Designing a minibinder against bacterial DNA-binding protein HU

Target sequence: MNKTEFINAVAEKSGLSKVDAKKAVEAFVETVSSELKEGGKVALLGFGSFSVAEKAARKGVNPKTKQPIEIPARKSVKFKAGAELTEIIK

Starting binder: STKAETAEAFAKLTLKNISKRNPTKEAKKIAVAVAKIVFLLLSGDGGGDSEKAAEKIEKSLEKELS

The predicted pose of the binder on its target:
């Protein structure tokens, strides 16, 4: 399902026009993105939550040279499914 | 309800985020549409309750803009 197909489905389910659904979907994505950029969390109870996970620096080994290397700390975006969302796939 | 409160809070956050780039009437309309979608998302089966929640949220957003 691509972005256009998703927006059309949202319009059908919500009763919004396709124009309004597009604006709402884009505003939703932008709002979540802005909160995560600020290090915040977006909790949509029953559906799930969006957060930033920080993964610490760690050590590895170059498989060719056998020399130690450092894998730098990094951030990742995490989605955790809520109970209601998890239940629908049973 | 907690679901309506979550949708309202997200709609207010959306309104704040988009107000810089949209006229006040358009920003409100978009935020209400977002609240409706979020409420449907949380309710699963939407329907008449989503329309009532959206109307209540619209009134709350009107106060924020006043």

All structures and effects on binding are computed rather than measured, with each verdict resting on how a structure prediction model judges the interface.

1. What happens on changing the binder's valine 34 to arginine and leucine 40 to lysine? Both sit in helix 2, against the target's Ala24 and Ser14 respectively. Prediction: A large loss, so the starting design remains the parent. The model cannot place the variant reliably. A long, charged arginine probably suits valine's snug site poorly, though either replacement could be responsible.

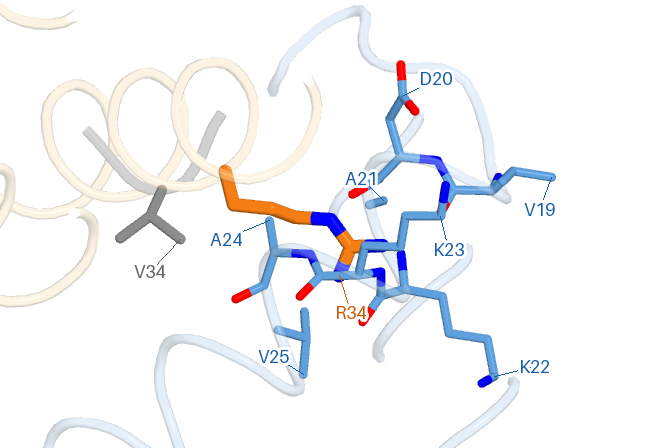
Valine 34 to arginine, overlaid on the parent's pose near target Lys23 and Ala24, with the old side chain gray, the new one orange and target residues blue. In every panel, a dashed line is a polar contact in that particular model; only those that persist from model to model count as bonds in the text.

2. How does the binder fare with glutamate 26 to glutamine and leucine 40 to glutamine? In helix 2, Glu26 forms a salt bridge with target Lys23, while Leu40 rests on target Ser14. Prediction: The pair is predicted to be damaging and is dropped. Gln40 still meets Ser14, but Gln26 only grazes Lys23, suggesting that the cost lies in losing the charge pair.

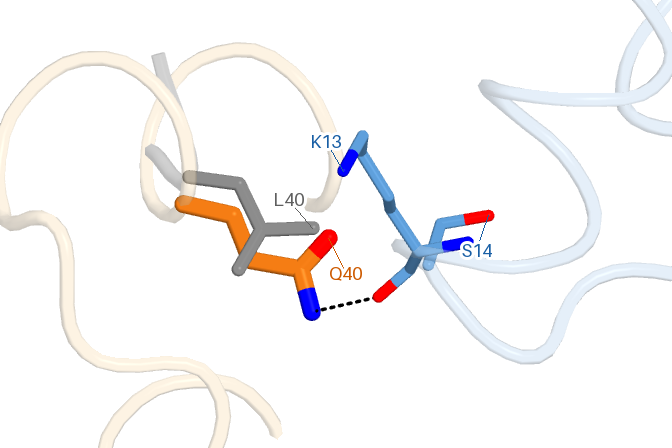
Leucine 40 to glutamine, beside target Lys13 and Ser14.

3. What follows from threonine 14 to alanine, leucine 42 to methionine and glutamate 51 to phenylalanine? Thr14 in helix 1 hydrogen-bonds to target Thr31, Leu42 in helix 2 lies against target Leu44 and Leu45, and Glu51 in helix 3 has no steady partner on the target. Prediction: A gain, and this variant becomes the parent. Ala14 nestles against Thr31, Met42 keeps both leucines, and Phe51 brushes target Ser14. Binder Lys3 and Ile18 pick up target Leu45 and Ala27 respectively, while Ile37 trades target Leu16 for Ala24. Better nonpolar packing may explain the gain, but no single replacement can be credited.

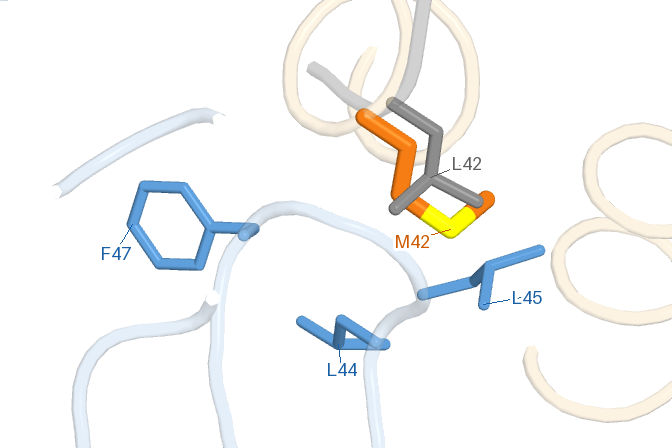
Leucine 42 to methionine, with target Leu44, Leu45 and Phe47.

4. What is the effect of threonine 2 to phenylalanine, lysine 3 to threonine and methionine 42 to tryptophan? Thr2 skims target Leu45, Lys3 leans on that leucine and forms a salt bridge with target Glu84, and Met42 touches target Leu44 and Leu45. Prediction: The variant is far less likely to bind, by the model, and the parent stays. No dependable complex emerges. Removing the charge that pairs with Glu84 and crowding the leucines with large rings are both plausible causes.

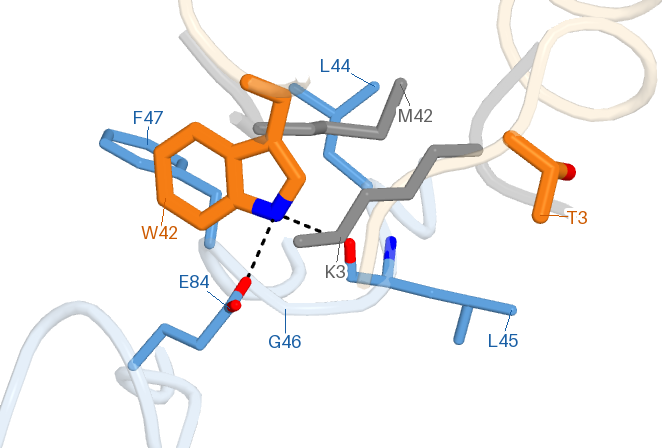
Methionine 42 to tryptophan and lysine 3 to threonine, near target Leu44, Leu45 and Glu84.

5. What does phenylalanine 10 to tyrosine do? This helix 1 ring sits among the target's Phe28, Thr31, Val32 and Val42. Prediction: A large loss, so it is not kept. Tyr10 retains most of the packing and hydrogen-bonds to the backbone of Phe28 and Val32, but binder Thr6 loses target Leu44. The new bonds apparently do not repay the cost of fitting a hydroxyl into a tight, mostly nonpolar pocket.

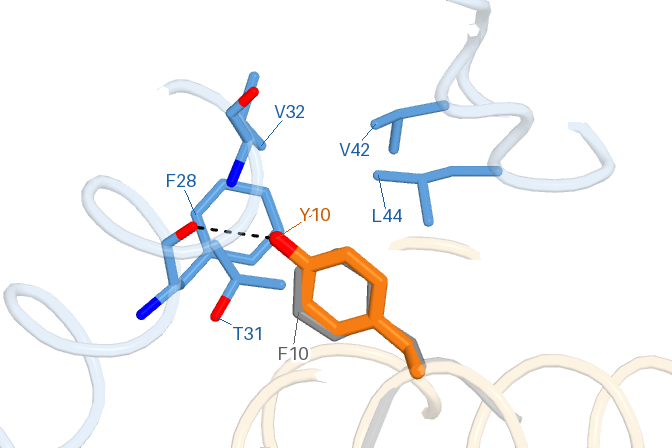
Phenylalanine 10 to tyrosine, among target Phe28, Thr31, Val32 and Val42.

6. What if phenylalanine 10 to tyrosine comes with isoleucine 18 to phenylalanine and leucine 41 to histidine? Phe10 fills the pocket just described, Ile18 in helix 1 touches target Ala27, and Leu41 in helix 2 meets target Leu44 and Phe47. Prediction: The set is predicted to be highly damaging and is discarded. The binder's placement is uncertain. Tyrosine alone already brings a large loss, and a polar histidine facing hydrophobic residues may add to the difficulty.

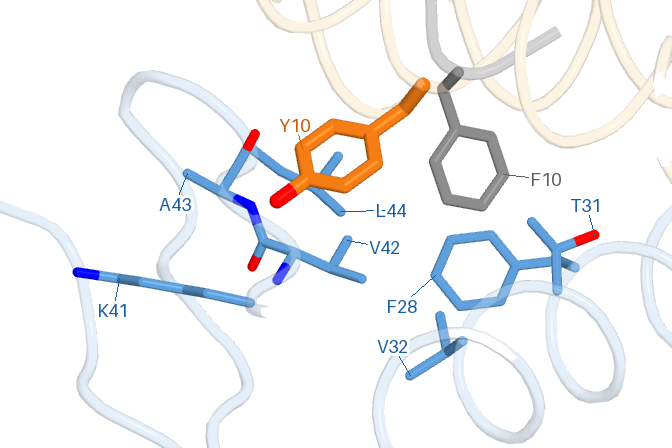
Phenylalanine 10 to tyrosine, overlaid on the parent's pose by target Phe28, Val32 and Val42.

7. How do isoleucine 30 to valine and methionine 42 to tryptophan affect the interface? Ile30 in helix 2 lies along target Lys23, and Met42 covers target Leu44 and Leu45. Prediction: Binding becomes much less likely, by the model, leaving the parent unchanged. There is no trustworthy arrangement to inspect. Tryptophan also appears in step 4, which casts suspicion on its bulk, although it is not tested alone.

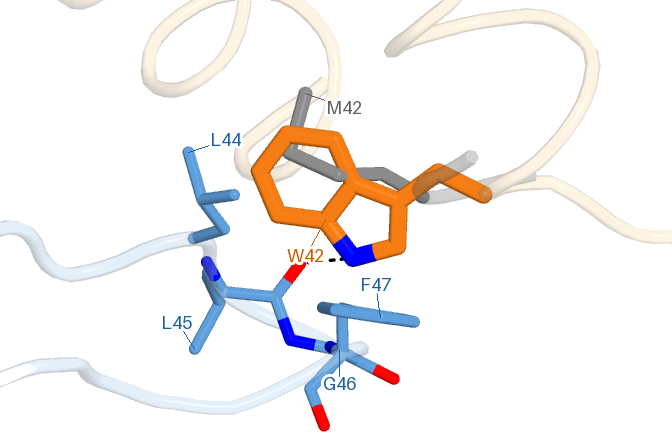
Methionine 42 to tryptophan, beside target Leu44, Leu45 and Phe47.

8. What comes of asparagine 17 to aspartate, valine 38 to methionine and leucine 40 to isoleucine? Asn17 in helix 1 hydrogen-bonds to target Ser34; in helix 2, Val38 contacts target Phe28, and Leu40 contacts target Lys13 and Ser14. Prediction: A large loss, and none is carried forward. The model finds no convincing fit. Methionine may be too long for the space beside Phe28, or aspartate may be repelled by nearby target glutamates.

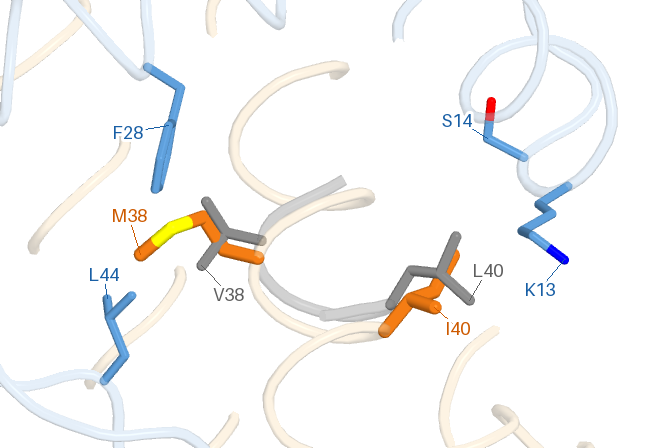
Valine 38 to methionine and leucine 40 to isoleucine, with target Lys13, Ser14 and Phe28.

9. What does leucine 41 to glutamine do on its own? The leucine presses against target Leu44 and Phe47. Prediction: It is predicted to be severely damaging, so leucine stays. Gln41 leaves both partners and only grazes target Lys13. Binder Lys3 also loses target Leu45, and binder Lys29 loses its salt bridge to target Asp20. A polar amide seems a poor substitute on this hydrophobic patch.

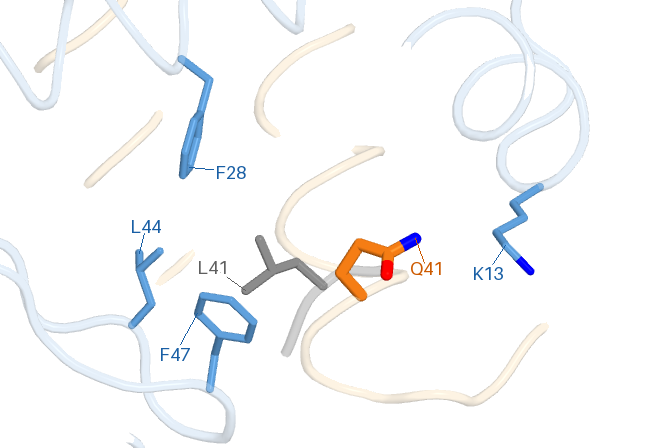
Leucine 41 to glutamine, with target Lys13, Leu44 and Phe47.

10. How does the design respond to threonine 6 to serine, lysine 29 to arginine and methionine 42 to glutamine? Thr6 in helix 1 touches target Leu44, Lys29 in helix 2 pairs with target Asp20, and Met42 meets target Leu44 and Leu45. Prediction: A loss, and the parent is retained. Ser6 hydrogen-bonds to the target backbone at Ala43 and Leu45, and Gln42 does so at Leu45, but neither keeps the packing against Leu44. Arg29 holds the salt bridge while approaching the like charge of target Lys23. Lost nonpolar contact and repulsion may outweigh the new bonds.

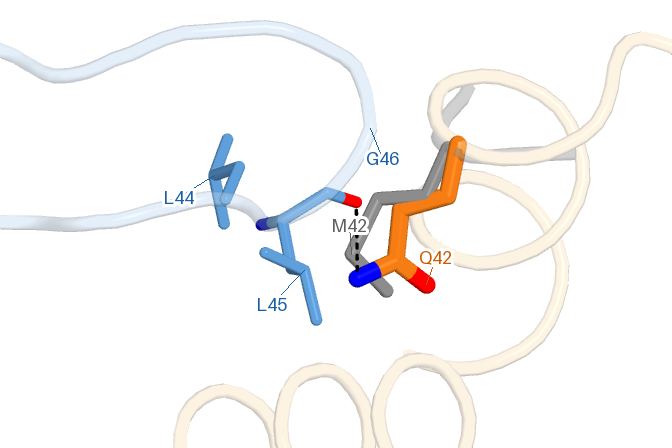
Methionine 42 to glutamine, next to target Leu44, Leu45 and Gly46.

11. What results from threonine 2 to alanine, phenylalanine 10 to proline and leucine 41 to tyrosine? Thr2 lightly touches target Leu45, Phe10 occupies the pocket by target Phe28, and Leu41 rests on target Leu44 and Phe47. Prediction: With a large predicted loss, the variant is set aside. Its bound position is unresolved. Proline probably disturbs helix 1 and leaves the pocket underfilled, though tyrosine may also fit badly.

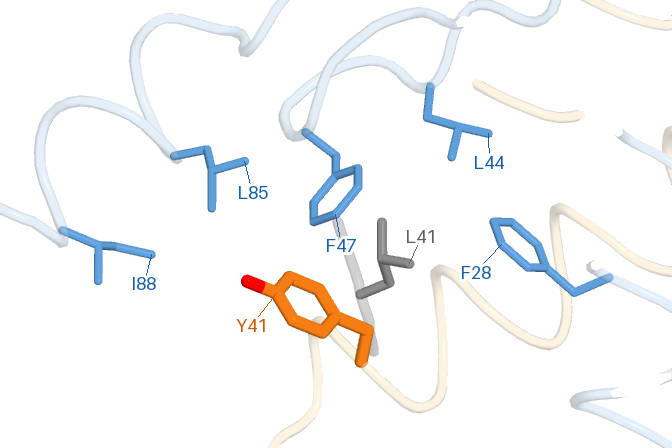
Leucine 41 to tyrosine, near target Phe28, Leu44 and Phe47.

12. What about threonine 6 to isoleucine, methionine 42 to leucine and leucine 61 to proline? Thr6 and Met42 share target Leu44, Met42 also reaches target Leu45, and Leu61 in helix 3 makes no lasting target contact. Prediction: The model makes this variant far less likely to bind, and it is dropped. Ile6 touches both target leucines, Leu42 touches only Leu44, and Pro61 stays off the interface. Binder Lys3 and Lys29 lose target Leu45 and Asp20 respectively. Since the starting design accommodates Leu42, proline disrupting the supporting helix is a likelier cause.

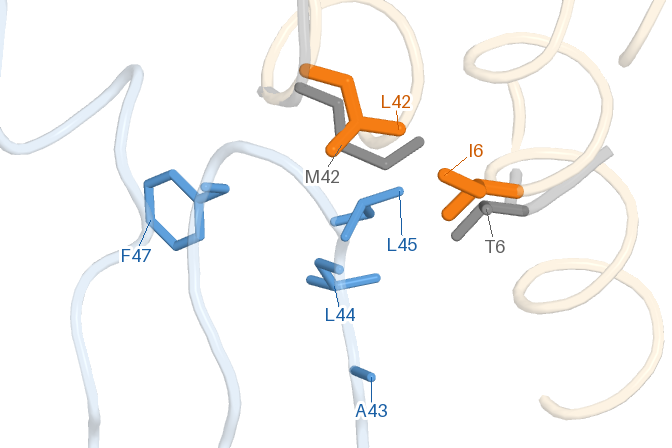
Methionine 42 to leucine and threonine 6 to isoleucine, around target Leu44 and Leu45.

13. What does phenylalanine 10 to methionine do? The parent's ring contacts target Phe28, Thr31, Val32 and Val42. Prediction: The replacement is predicted to be advantageous and enters the parent. Met10 lies against target Phe28, Val42 and Leu44, while binder Ala14 and Ile37 ease away from target Thr31 and Val10. A flexible, nonpolar chain may fit this pocket more comfortably than a rigid ring, without tyrosine's hydroxyl or proline's backbone strain.

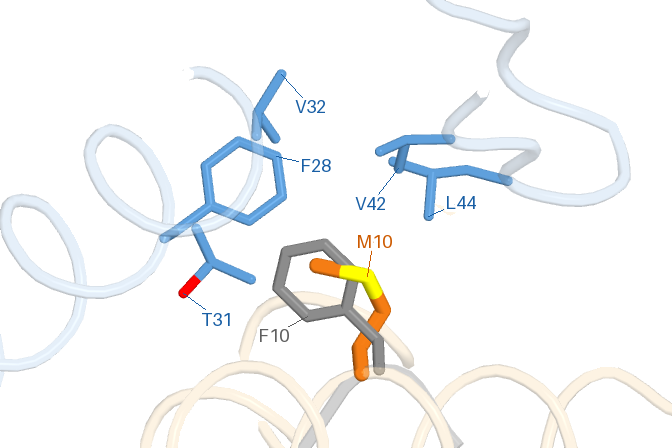
Phenylalanine 10 to methionine, among target Phe28, Val42 and Leu44.

14. How does alanine 54 to phenylalanine play out? This helix 3 residue has no steady contact with the target. Prediction: A loss, so alanine remains. Phe54 also stays off the target. Binder Val34 gains target Ala27, but binder Lys36 loses its hydrogen bond to the backbone of target Ser14. The bulky ring may act indirectly by altering how the binder's helices pack.

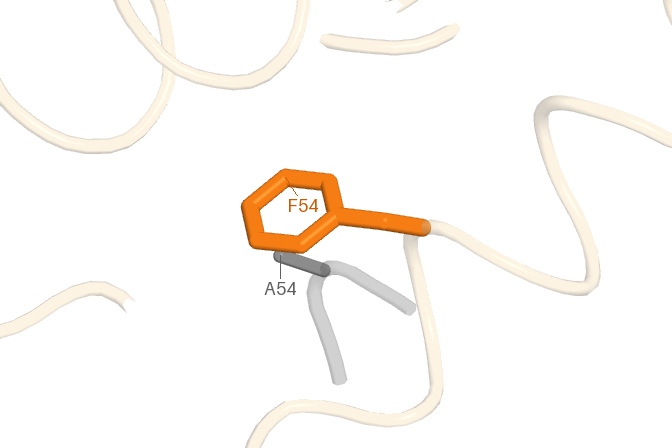
Alanine 54 to phenylalanine, with the parent overlaid on the variant's pose and no target residue close enough to draw.

15. What is the effect of threonine 24 to valine? Thr24 lies early in helix 2 and has no regular target partner. Prediction: It is predicted to be very damaging and is not adopted. Val24 has no such partner either, yet the binder shifts. Its Leu41 gains target Phe28, while its Lys3 loses target Leu45, Met10 loses target Val42, and Lys36 loses the bond to target Ser14. Threonine's hydroxyl may cap the start of the helix, which valine cannot do.

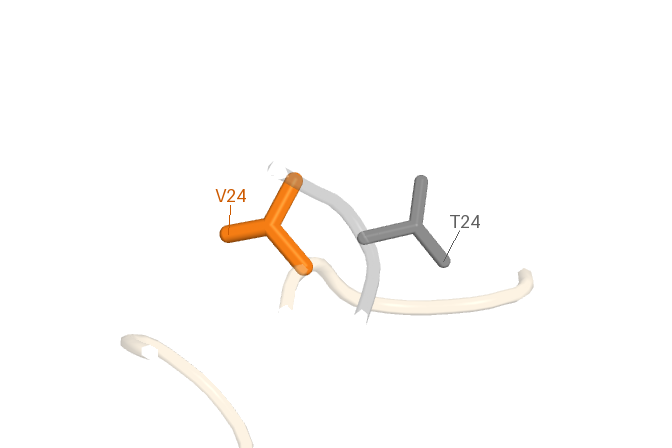
Threonine 24 to valine, with the parent overlaid on the variant's pose and no target residue within drawing range.

16. What follows from alanine 14 to arginine? In the current parent, this helix 1 alanine just brushes target Thr31. Prediction: A large loss, and the parent stands. No reliable complex is modelled. A site that accommodates threonine or alanine probably lacks room for a long, charged side chain.

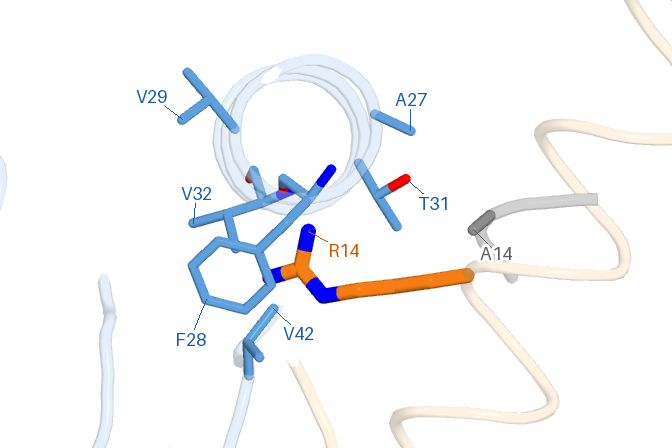
Alanine 14 to arginine, overlaid on the parent's pose near target Ala27, Phe28 and Thr31.

17. What happens with glutamate 8 to lysine and glycine 46 to serine? Neither Glu8 in helix 1 nor Gly46 in a binder loop contacts the target consistently. Prediction: The variant is more likely to bind, by the model, and both replacements are kept. Lys8 remains off the interface and Ser46 only skims target Lys13. Binder Met10 trades target Leu44 for Thr31, and Ile37 regains target Val10. These contacts do not clearly explain the gain or single out either replacement.

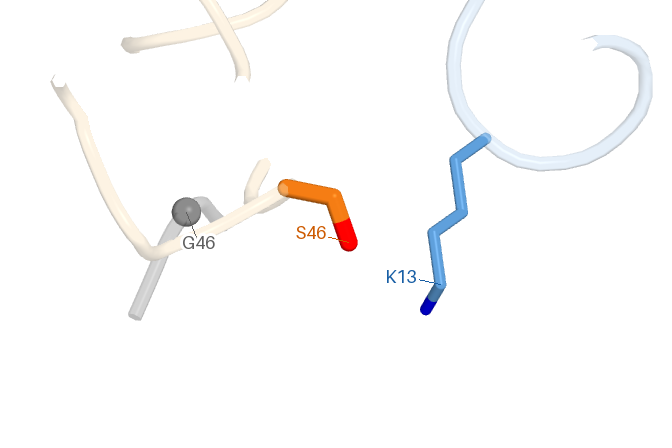
Glycine 46 to serine, beside target Lys13.

The best design combines steps 3, 13 and 17, carrying Lys8, Met10, Ala14, Met42, Ser46 and Phe51. It shows a large predicted gain over the start, and its interface is modelled with confidence.

Final binder: STKAETAKAMAKLALKNISKRNPTKEAKKIAVAVAKIVFLLMSGDSGGDSFKAAEKIEKSLEKELS

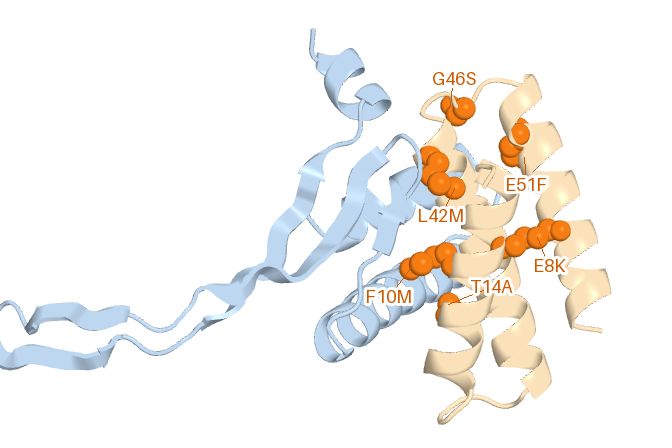
The whole final complex, with the target pale blue, the binder pale orange and side chains that differ from the start as orange spheres.

The predictions favor a nonpolar binder face against the target's Phe28, Val42, Leu44, Leu45 and Phe47. The clearest evidence is at binder position 10, where methionine beats phenylalanine and tyrosine fares much worse, and at position 41, where leucine far outperforms glutamine. Position 14 appears to need a small residue. Methionine or leucine seems to suit position 42, though that evidence comes from combined replacements. The binder's Val34, Ile37 and Val38 extend this nonpolar face.

Around it, the favored design keeps salt bridges from binder Lys3, Arg21, Glu26 and Lys29 to target Glu84, Glu30, Lys23 and Asp20 respectively, plus the hydrogen bond from binder Lys36 to the backbone of target Ser14, although none is tested alone. The predictions argue against polar or charged groups in the hydrophobic contacts, even when they add hydrogen bonds, and less directly against tryptophan at 42 and proline within helices. Away from the interface, they favor keeping the binder's Thr24 and Ala54, probably to preserve the shape that presents its helices to HU.